Editing a nanobody against a YopX domain protein

The target was a bacterial YopX protein domain-containing protein: MNTIQYIKDWISNKESFSFFLPDGPQGRPFDKQYLIDGVIENQNGVTIKMSGGIEFEFEGEVQYRDEFCNLIVNGFSVLRYKVNGVVNSEYLEGEFCLNGF

The starting nanobody, numbered sequentially along its chain: EVQLVESGGGVVQPGGSLRLSCAASGSISDNVMMAWYRQAPGKQRELVALIWGDRPLKSADSVKGRFTISRVNAKDTVYLQMNSLRPEDTALYYCYMFAMEGGRFKSYWGQGTLVTVSS

Computed backbone of the complex, before any changes:
């Protein structure tokens, strides 16, 4: 199965989301739930758009692990966490997690 | 390496109560996600309740109002208080923990504790 298609399917079966950045739970509070507005493929990678002006831009070929309510994304060369169009943080390695219900 | 050990399972009549405990051996962060899952014979494992730190976040609709997940800060133990038990709650109950270690997310599972609800 195509990785991006798997991510889209995983998201489509859930109604509410949160996330963990590669610096883990200590870097971001796990205190809000969001919607995902879309998953957009481009020539350089994939972008996950969330509510609240939040976007995750992944460059490179991403991989995934499905661990029940946690979808882990890795293998990216760059992950940009964007808020309202502004890059808030950037990661060159590590893992990202969507938590969904 | 973290190990999770469940306890508190047993045989109980419909309408009864049980309290499950899950103790983590080893050092864990206060900021982890922990959960209870269950698996009945012939069914897939399903989420029962999920907690972040000491804040419950989600429970299955089938247990809403009957089961309460909790964790006390500074303790490596999560609890599941199960009230008004029904025969359909019969299952093997697993403790689950999700944490970040060395830049990678890692899942831990306990061995399970059996709950049987029968008259």
């Amino acid at each position: 199965m195509n990785t991006i298609q798997y991510i889209k399917d995983w998201i489509s079966n859930k109604e509410s989301f949160s996330f963990f950045l590669p610096d883990g739970p200590q870097g971001r509070p796990f205190d809000k739930q969001y919607l995902i507005d879309g998953v957009i493929e481009n020539q350089n990678g994939v972008t996950i758009k969330m509510s609240g002006g939040i976007e995750f831009e992944f460059e490179g070929e991403v991989q995934y692990r499905d661990e029940f309510c946690n979808l882990i994304v890795n293998g990216f060369s760059v992950l940009r966490y964007k808020v309202n169009g502004v890059v808030n943080s950037e990661y060159l390695e590590g893992e990202f997690c969507l938590n969904g219900f | 390496e973290v190990q999770l050990v469940e306890s508190g399972g047993g045989v109980v009549q419909p309408g009864g109560s049980l309290r499950l405990s899950c103790a983590a051996s080893g050092s864990i962060s206060d900021n982890v996600m922990m959960a209870w899952y269950r698996q009945a014979p012939g069914k897939q494992r399903e989420l029962v309740a999920l907690i972040w730190g000491d804040r419950p976040l989600k429970s299955a609709d089938s247990v809403k109002g009957r089961f309460t997940i909790s964790r006390v800060n500074a303790k490596d133990t999560v609890y599941l208080q199960m009230n008004s038990l029904r025969p359909e709650d019969t299952a093997l109950y697993y403790c689950y923990m999700f944490a970040m270690e060395g830049g990678r997310f890692k899942s831990y599972w306990g061995q399970g504790t059996l709950v049987t609800v029968s008259s």

All structures and changes in binding described here are computational predictions, not experimental observations.

The first mutant carried M33->Q in CDR1, where the methionine had rested against target F20 and F30. For this variant, binding was predicted to be stronger than the starting design's. The glutamine hydrogen-bonded to target N70, while binder N31 reached target P25 and binder L47 reached target C69. An amide can pair with asparagine as methionine cannot, which probably helped. This mutant became the baseline.

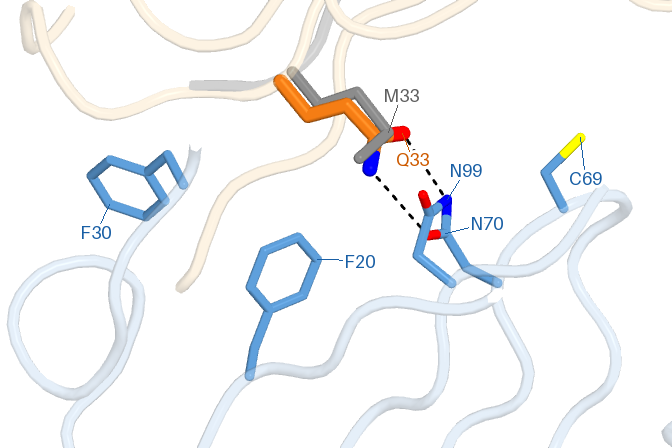
M33->Q with target F20, F30 and N70; the old side chain is gray, the new one orange and target residues blue. These views use one predicted model apiece and draw its polar contacts as dashes; only those that persist from model to model count as bonds in the text.

The next mutant combined K58->R in CDR2 with Y96->W and S107->G in CDR3. K58 had lain against target F101, while Y96 and S107 had hydrogen-bonded to target N70 and E67, respectively. Modelled recognition of the target was far poorer than the baseline's. R58 still met F101, but W96 moved onto target C69 and G107 only grazed E67. Removing both hydrogen-bonding hydroxyls was a plausible cause, though no edit could be singled out. The baseline stayed.

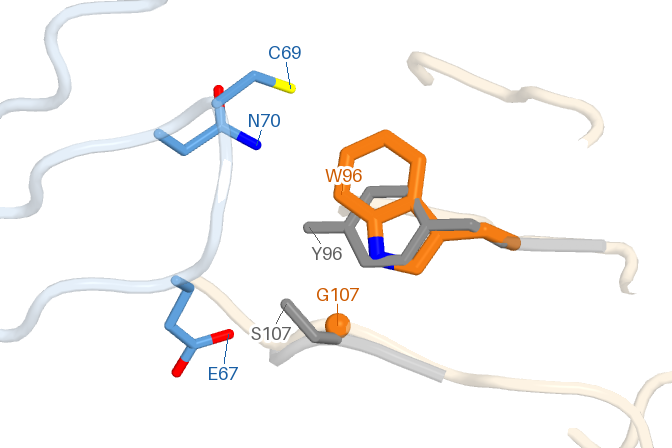
Y96->W and S107->G with target E67, C69 and N70.

L50->Q replaced a CDR2 leucine that had leaned on target F101. The computed verdict was inconsequential. The glutamine only brushed target C69, N99 and F101, suggesting that close hydrophobic contact here was dispensable. The edit was not kept.

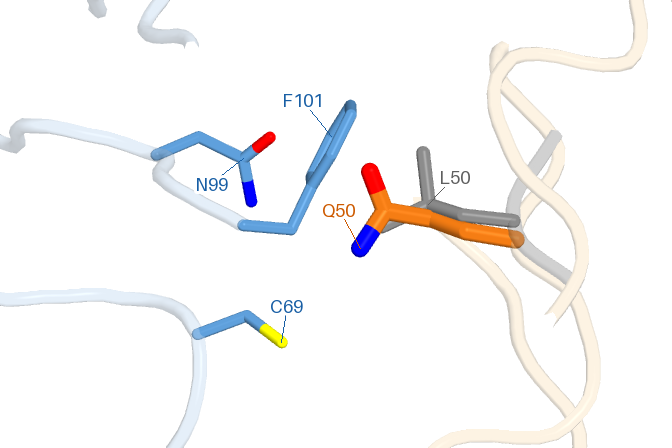
L50->Q with target C69, N99 and F101.

W52->N and K58->H in CDR2 came with E101->V in CDR3. W52 had covered target F20, P25 and F30, K58 had touched target F101, and binder E101 had no lasting contact. With these edits, the binder was expected to grip more tightly than the baseline. N52 retained F30, H58 retained F101, and V101 still had no stable partner. Binder Q33 gained target F20, and binder L57 settled against target Q33 with a backbone hydrogen bond. Removing the bulky tryptophan may have let CDR2 sit closer, but the credit could not be divided. All three edits entered the baseline.

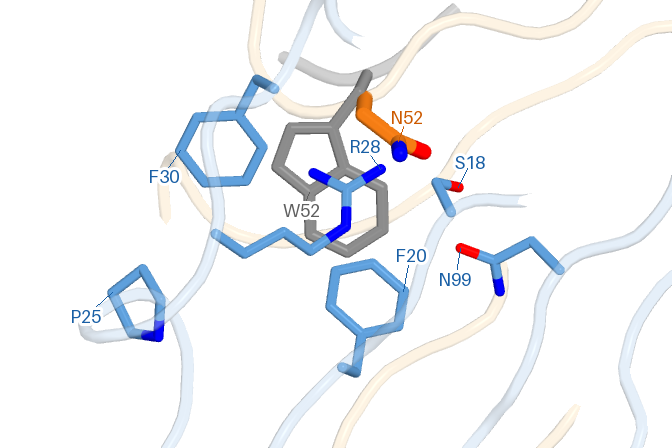
W52->N with target F20, P25 and F30.

M100->R changed a CDR3 methionine that had only skimmed target P22 and E95. Binding was predicted to be stronger than the baseline's. The arginine hydrogen-bonded to the backbone of target L21 and P22, probably because its long side chain could bring donors to the loop's carbonyls. Binder N52 also gained a hydrogen bond to target N99, and binder V32 met target F20. This became the baseline.

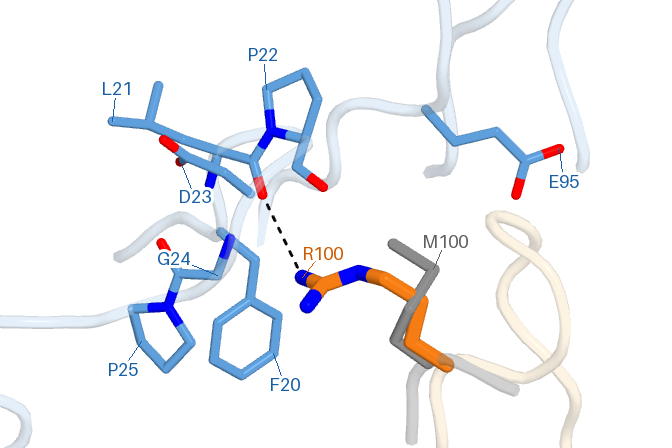
M100->R with target L21, P22 and E95.

Q33->F, R100->Y and F105->K were made together. Binder Q33 had bonded to target N70, and R100 to the backbone of target L21 and P22. F105, in CDR3, had nestled among target F20, I72, E95 and C97, with backbone hydrogen bonds to R65 and E95. Predicted recognition was far poorer than the baseline's, and the mutant was dropped. It could not be placed reliably on the target, so its contacts were unknown. Changing two polar anchors while putting a charge on a hydrophobic patch was probably too disruptive.

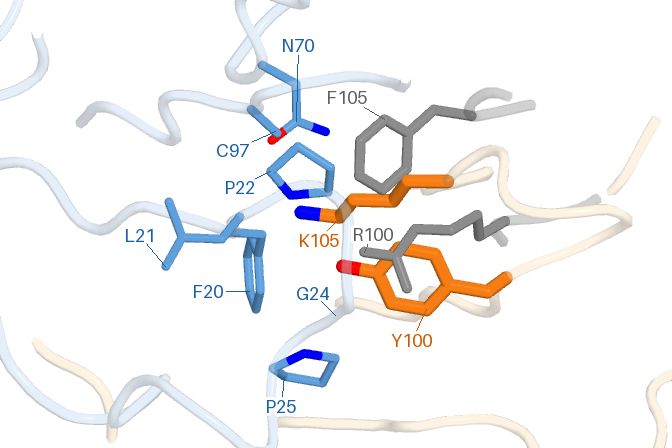
F105->K and R100->Y with target F20, L21, P22 and C97.

N52->S, G53->N and L57->F all fell in CDR2. N52 had touched target F20 and F30 and bonded to N99, G53 had grazed F30, and L57 had lain along target D31, Q33 and F101. The modelled effect was detrimental. N53 reached F30, and F57 added target S18, F30 and K32, but S52 lost the N99 bond and hardly reached either ring. The wider contact apparently did not compensate for the shorter side chain at 52. The baseline stayed.

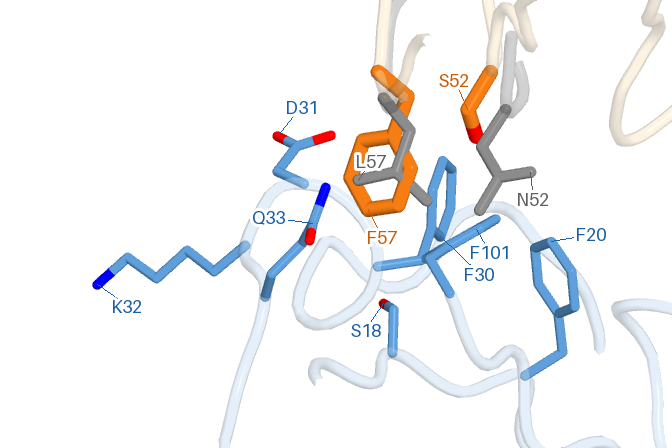
L57->F and N52->S with target F20, F30, Q33 and F101.

Another mutant joined N52->E and L57->F, at the same CDR2 sites, with G103->L in CDR3, where the glycine had skimmed target G94 and E95. It was expected to grip about as tightly as the baseline. E52 kept target F20 and traded the N99 bond for a salt bridge with target R28, F57 added target S18, and L103 lay on target E93 and G94. Binder R100 lost its bond to target L21. Gains and losses may have cancelled, and nothing was carried forward.

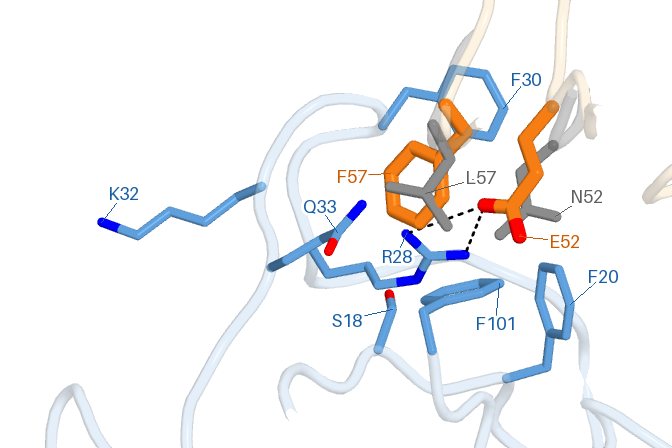
L57->F and N52->E with target S18, F20 and R28.

V32->T in CDR1 accompanied Y96->L and F98->L in CDR3. V32 had touched target F20, Y96 had bonded to target N70, and F98 had sat among target F20, N70, I72 and C97. Binding was predicted to be weaker than the baseline's. T32 added target P25, but L96 could not hydrogen-bond to N70 and L98 kept only F20. The leucines probably left the central patch underfilled, although neither was tested alone. The mutant was set aside.

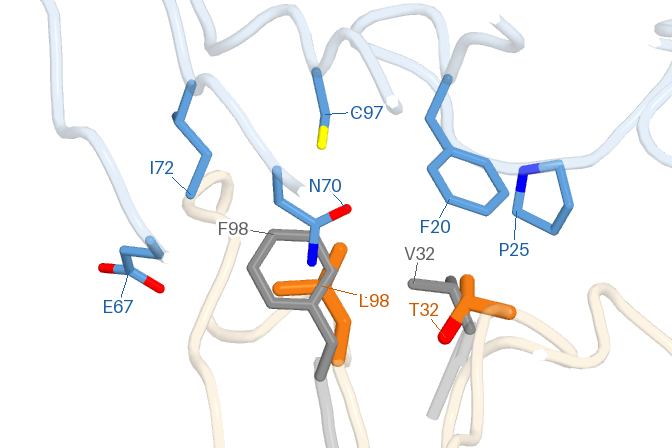
F98->L and V32->T with target F20, P25, N70 and I72.

H58->L replaced the histidine lying against target F101. Computed recognition was poorer than the baseline's, so histidine stayed. Leucine still touched F101, while binder L47 lost target C69. The contacts did not clearly explain the drop, though a flat ring may suit F101 better than a branched chain.

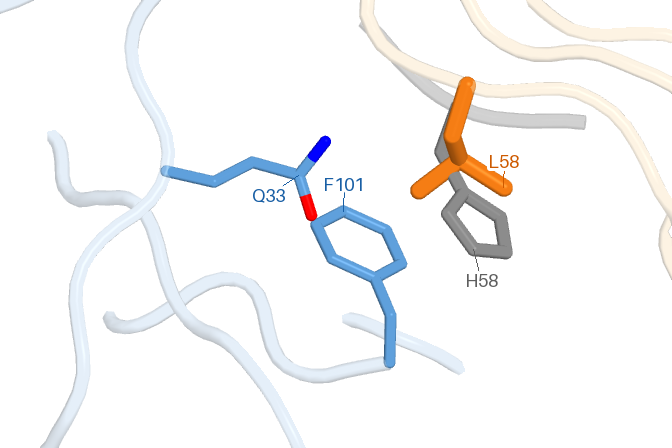
H58->L with target Q33 and F101.

R100->E, F105->W and S107->L changed three CDR3 contacts: R100's bonds to the target L21 and P22 backbone, F105's seat among target F20, I72, E95 and C97, and S107's bond to target E67. The predicted verdict was strongly detrimental. E100 hardly reached P22, W105 kept the backbone bonds but lost I72 and C97, and L107 lay on target F68 instead. Neither glutamate nor leucine could supply the former side-chain donors, which probably compounded the altered ring fit. None was kept.

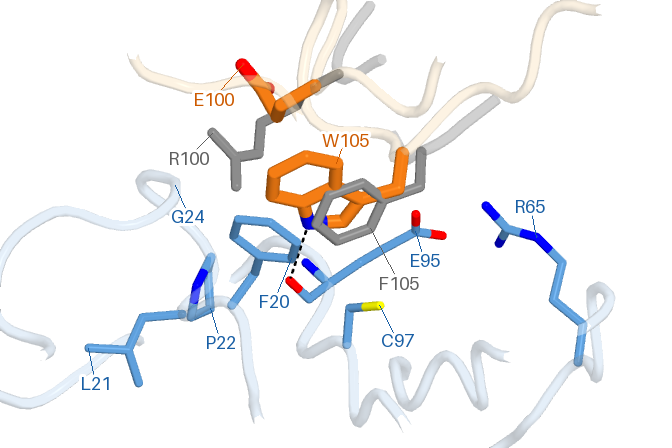
F105->W and R100->E with target F20, L21, P22, E95 and C97.

L50->F returned to the leucine beside target F101. The binder was expected to grip more loosely than the baseline. F50 contacted target N99 and F101, but framework L47 lost target C69 and F101, and framework Y37 lost target F68. Since glutamine had been tolerated, the ring's bulk probably pushed these neighbours off the target. Leucine stayed.

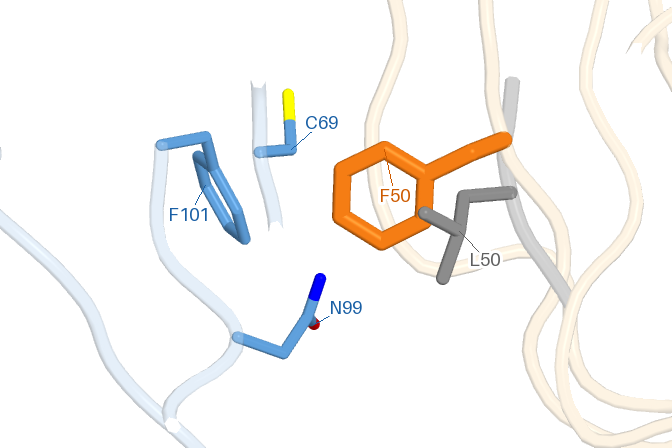
L50->F with target C69, N99 and F101.

S107->E replaced only the serine bonded to target E67. Binding was predicted to be much weaker than the baseline's. The glutamate sat against E67, so repulsion between like charges had likely replaced a favorable hydrogen bond. The edit was discarded.

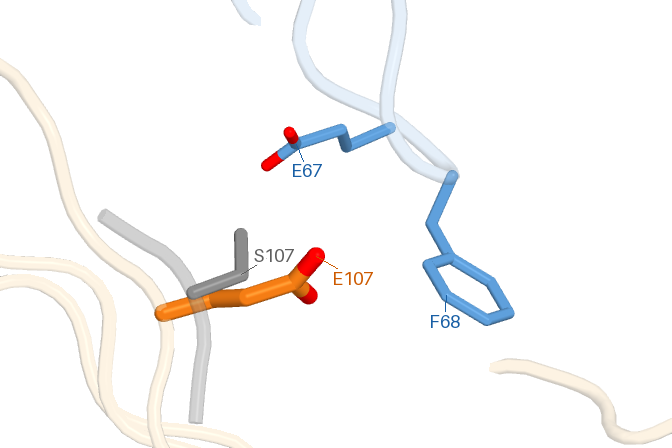
S107->E with target E67 and F68.

Q33->R, F98->S and S107->A altered the binder's hydrogen-bond partners for target N70 and E67 and the ring between them, which had covered target F20, N70, I72 and C97. Modelled recognition was far poorer than the baseline's. No trustworthy placement emerged, so the idea that too many central contacts went at once remained an inference. The baseline stayed.

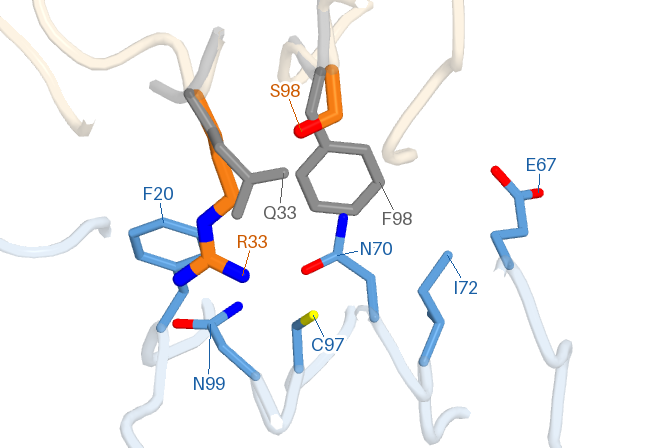
Q33->R and F98->S, laid onto the earlier design's pose, with target F20, N70, I72 and C97.

G53->F and R55->S in CDR2 came with G103->A in CDR3. The old residues had only brushed the target, at F30, at D31, and at G94 and E95, respectively. The computed effect was inconsequential. F53 lay against target F20 and F30, while S55 and A103 remained marginal. Extra contact at this edge seemed to add little, and the edits were not kept.

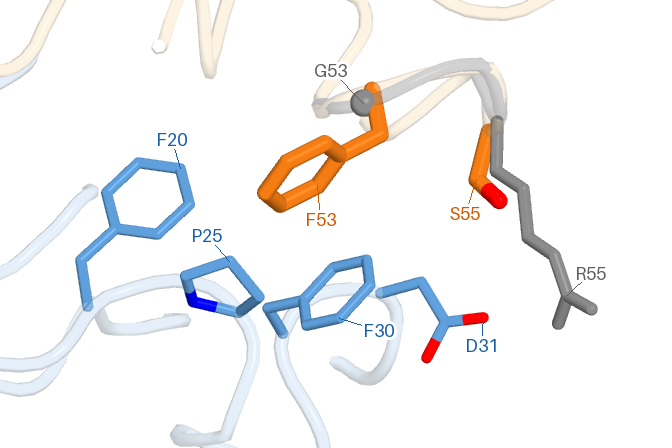
G53->F and R55->S with target F20, F30 and D31.

G53->P changed the same glycine beside target F30. The binder was predicted to grip far more loosely than the baseline. Proline touched F30, but binder N52 lost target F20 and N99, and binder L57 lost its backbone bond to target Q33. Phenylalanine had been accommodated here, so proline's rigid backbone, rather than its size, probably distorted CDR2. Glycine stayed.

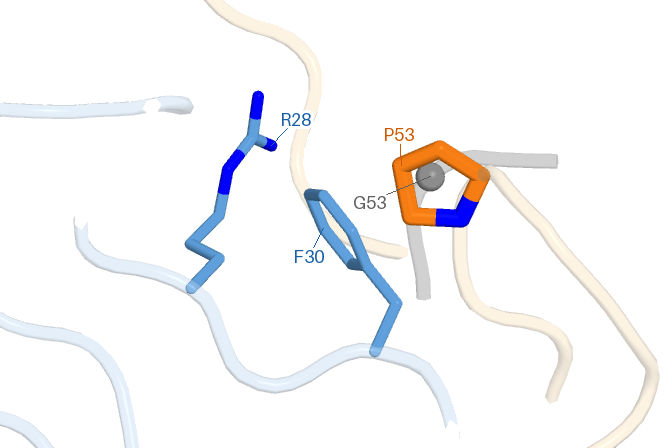
G53->P with target R28 and F30.

F98->Y added a hydroxyl to the ring seated among target F20, N70, I72 and C97. Expected binding was much weaker than the baseline's. Tyrosine hydrogen-bonded to target E67 and kept N70 and I72, but lost F20 and C97. Accommodating the hydroxyl probably pulled the ring out of its hydrophobic seat. The edit was dropped.

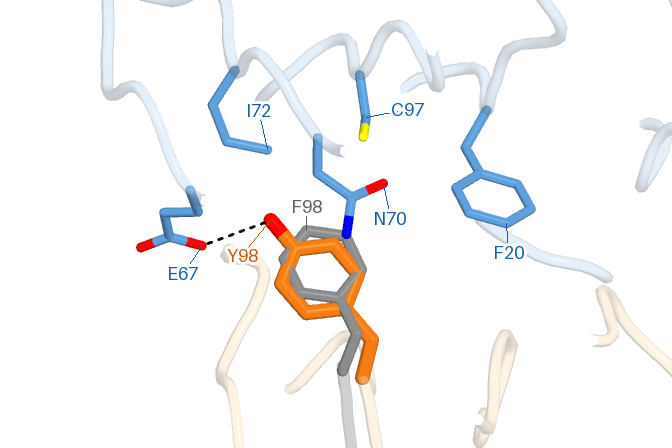
F98->Y with target F20, E67, I72 and C97.

H58->F again replaced the histidine against target F101. Predicted recognition was about equal to the baseline's. Phenylalanine kept that contact, while binder L57 lost target D31. Together with the leucine result, this suggested that either flat ring suited the site. Histidine was retained.

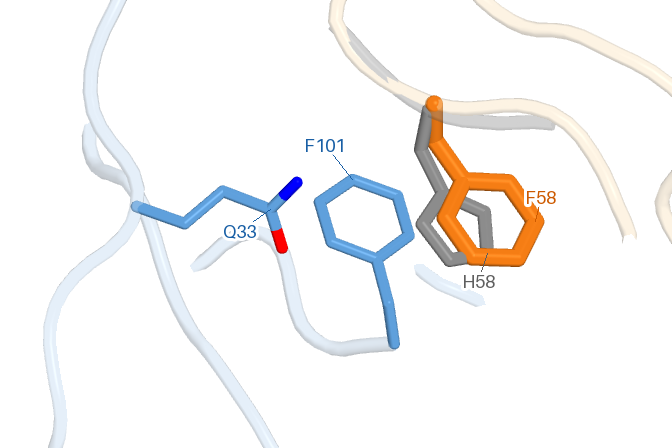
H58->F with target Q33 and F101.

The best design carried M33->Q, W52->N, K58->H, M100->R and E101->V. It had a confidently modelled interface and was predicted to bind far better than the starting design.

Its sequence: EVQLVESGGGVVQPGGSLRLSCAASGSISDNVQMAWYRQAPGKQRELVALINGDRPLHSADSVKGRFTISRVNAKDTVYLQMNSLRPEDTALYYCYMFARVGGRFKSYWGQGTLVTVSS

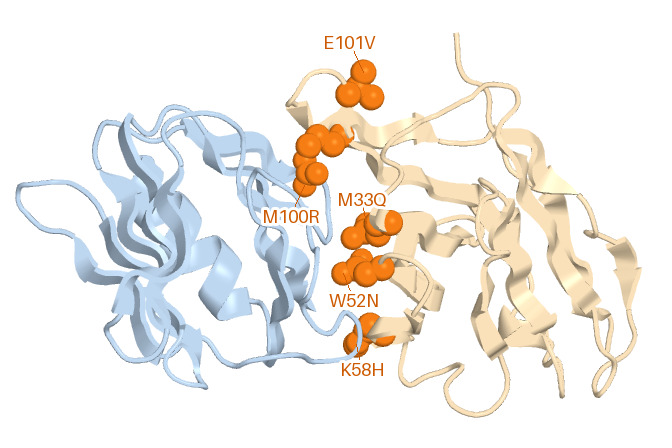
The whole final complex, with the target pale blue, the binder pale orange and side chains that differ from the start as orange spheres.

The predictions favored a hydrophobic center ringed by well-placed hydrogen bonds. Binder F98 and F105 covered target F20, I72 and C97, with phenylalanine preferred over tyrosine at 98; F105 was changed only alongside other edits. Around them, the favored design used Q33 and Y96 for target N70, R100 for the target L21 and P22 backbone, N52 for target N99, and a small uncharged S107 for target E67. Binder R104 formed a salt bridge with target E95, and framework Y37, L47 and W109 covered target F68, C69 and F101, though none of these was edited. Near target F101, the predictions favored a flat ring at binder 58 and modest bulk at 50. They disfavored an acid facing target E67, proline at binder 53, and new contacts gained at the expense of the central ones.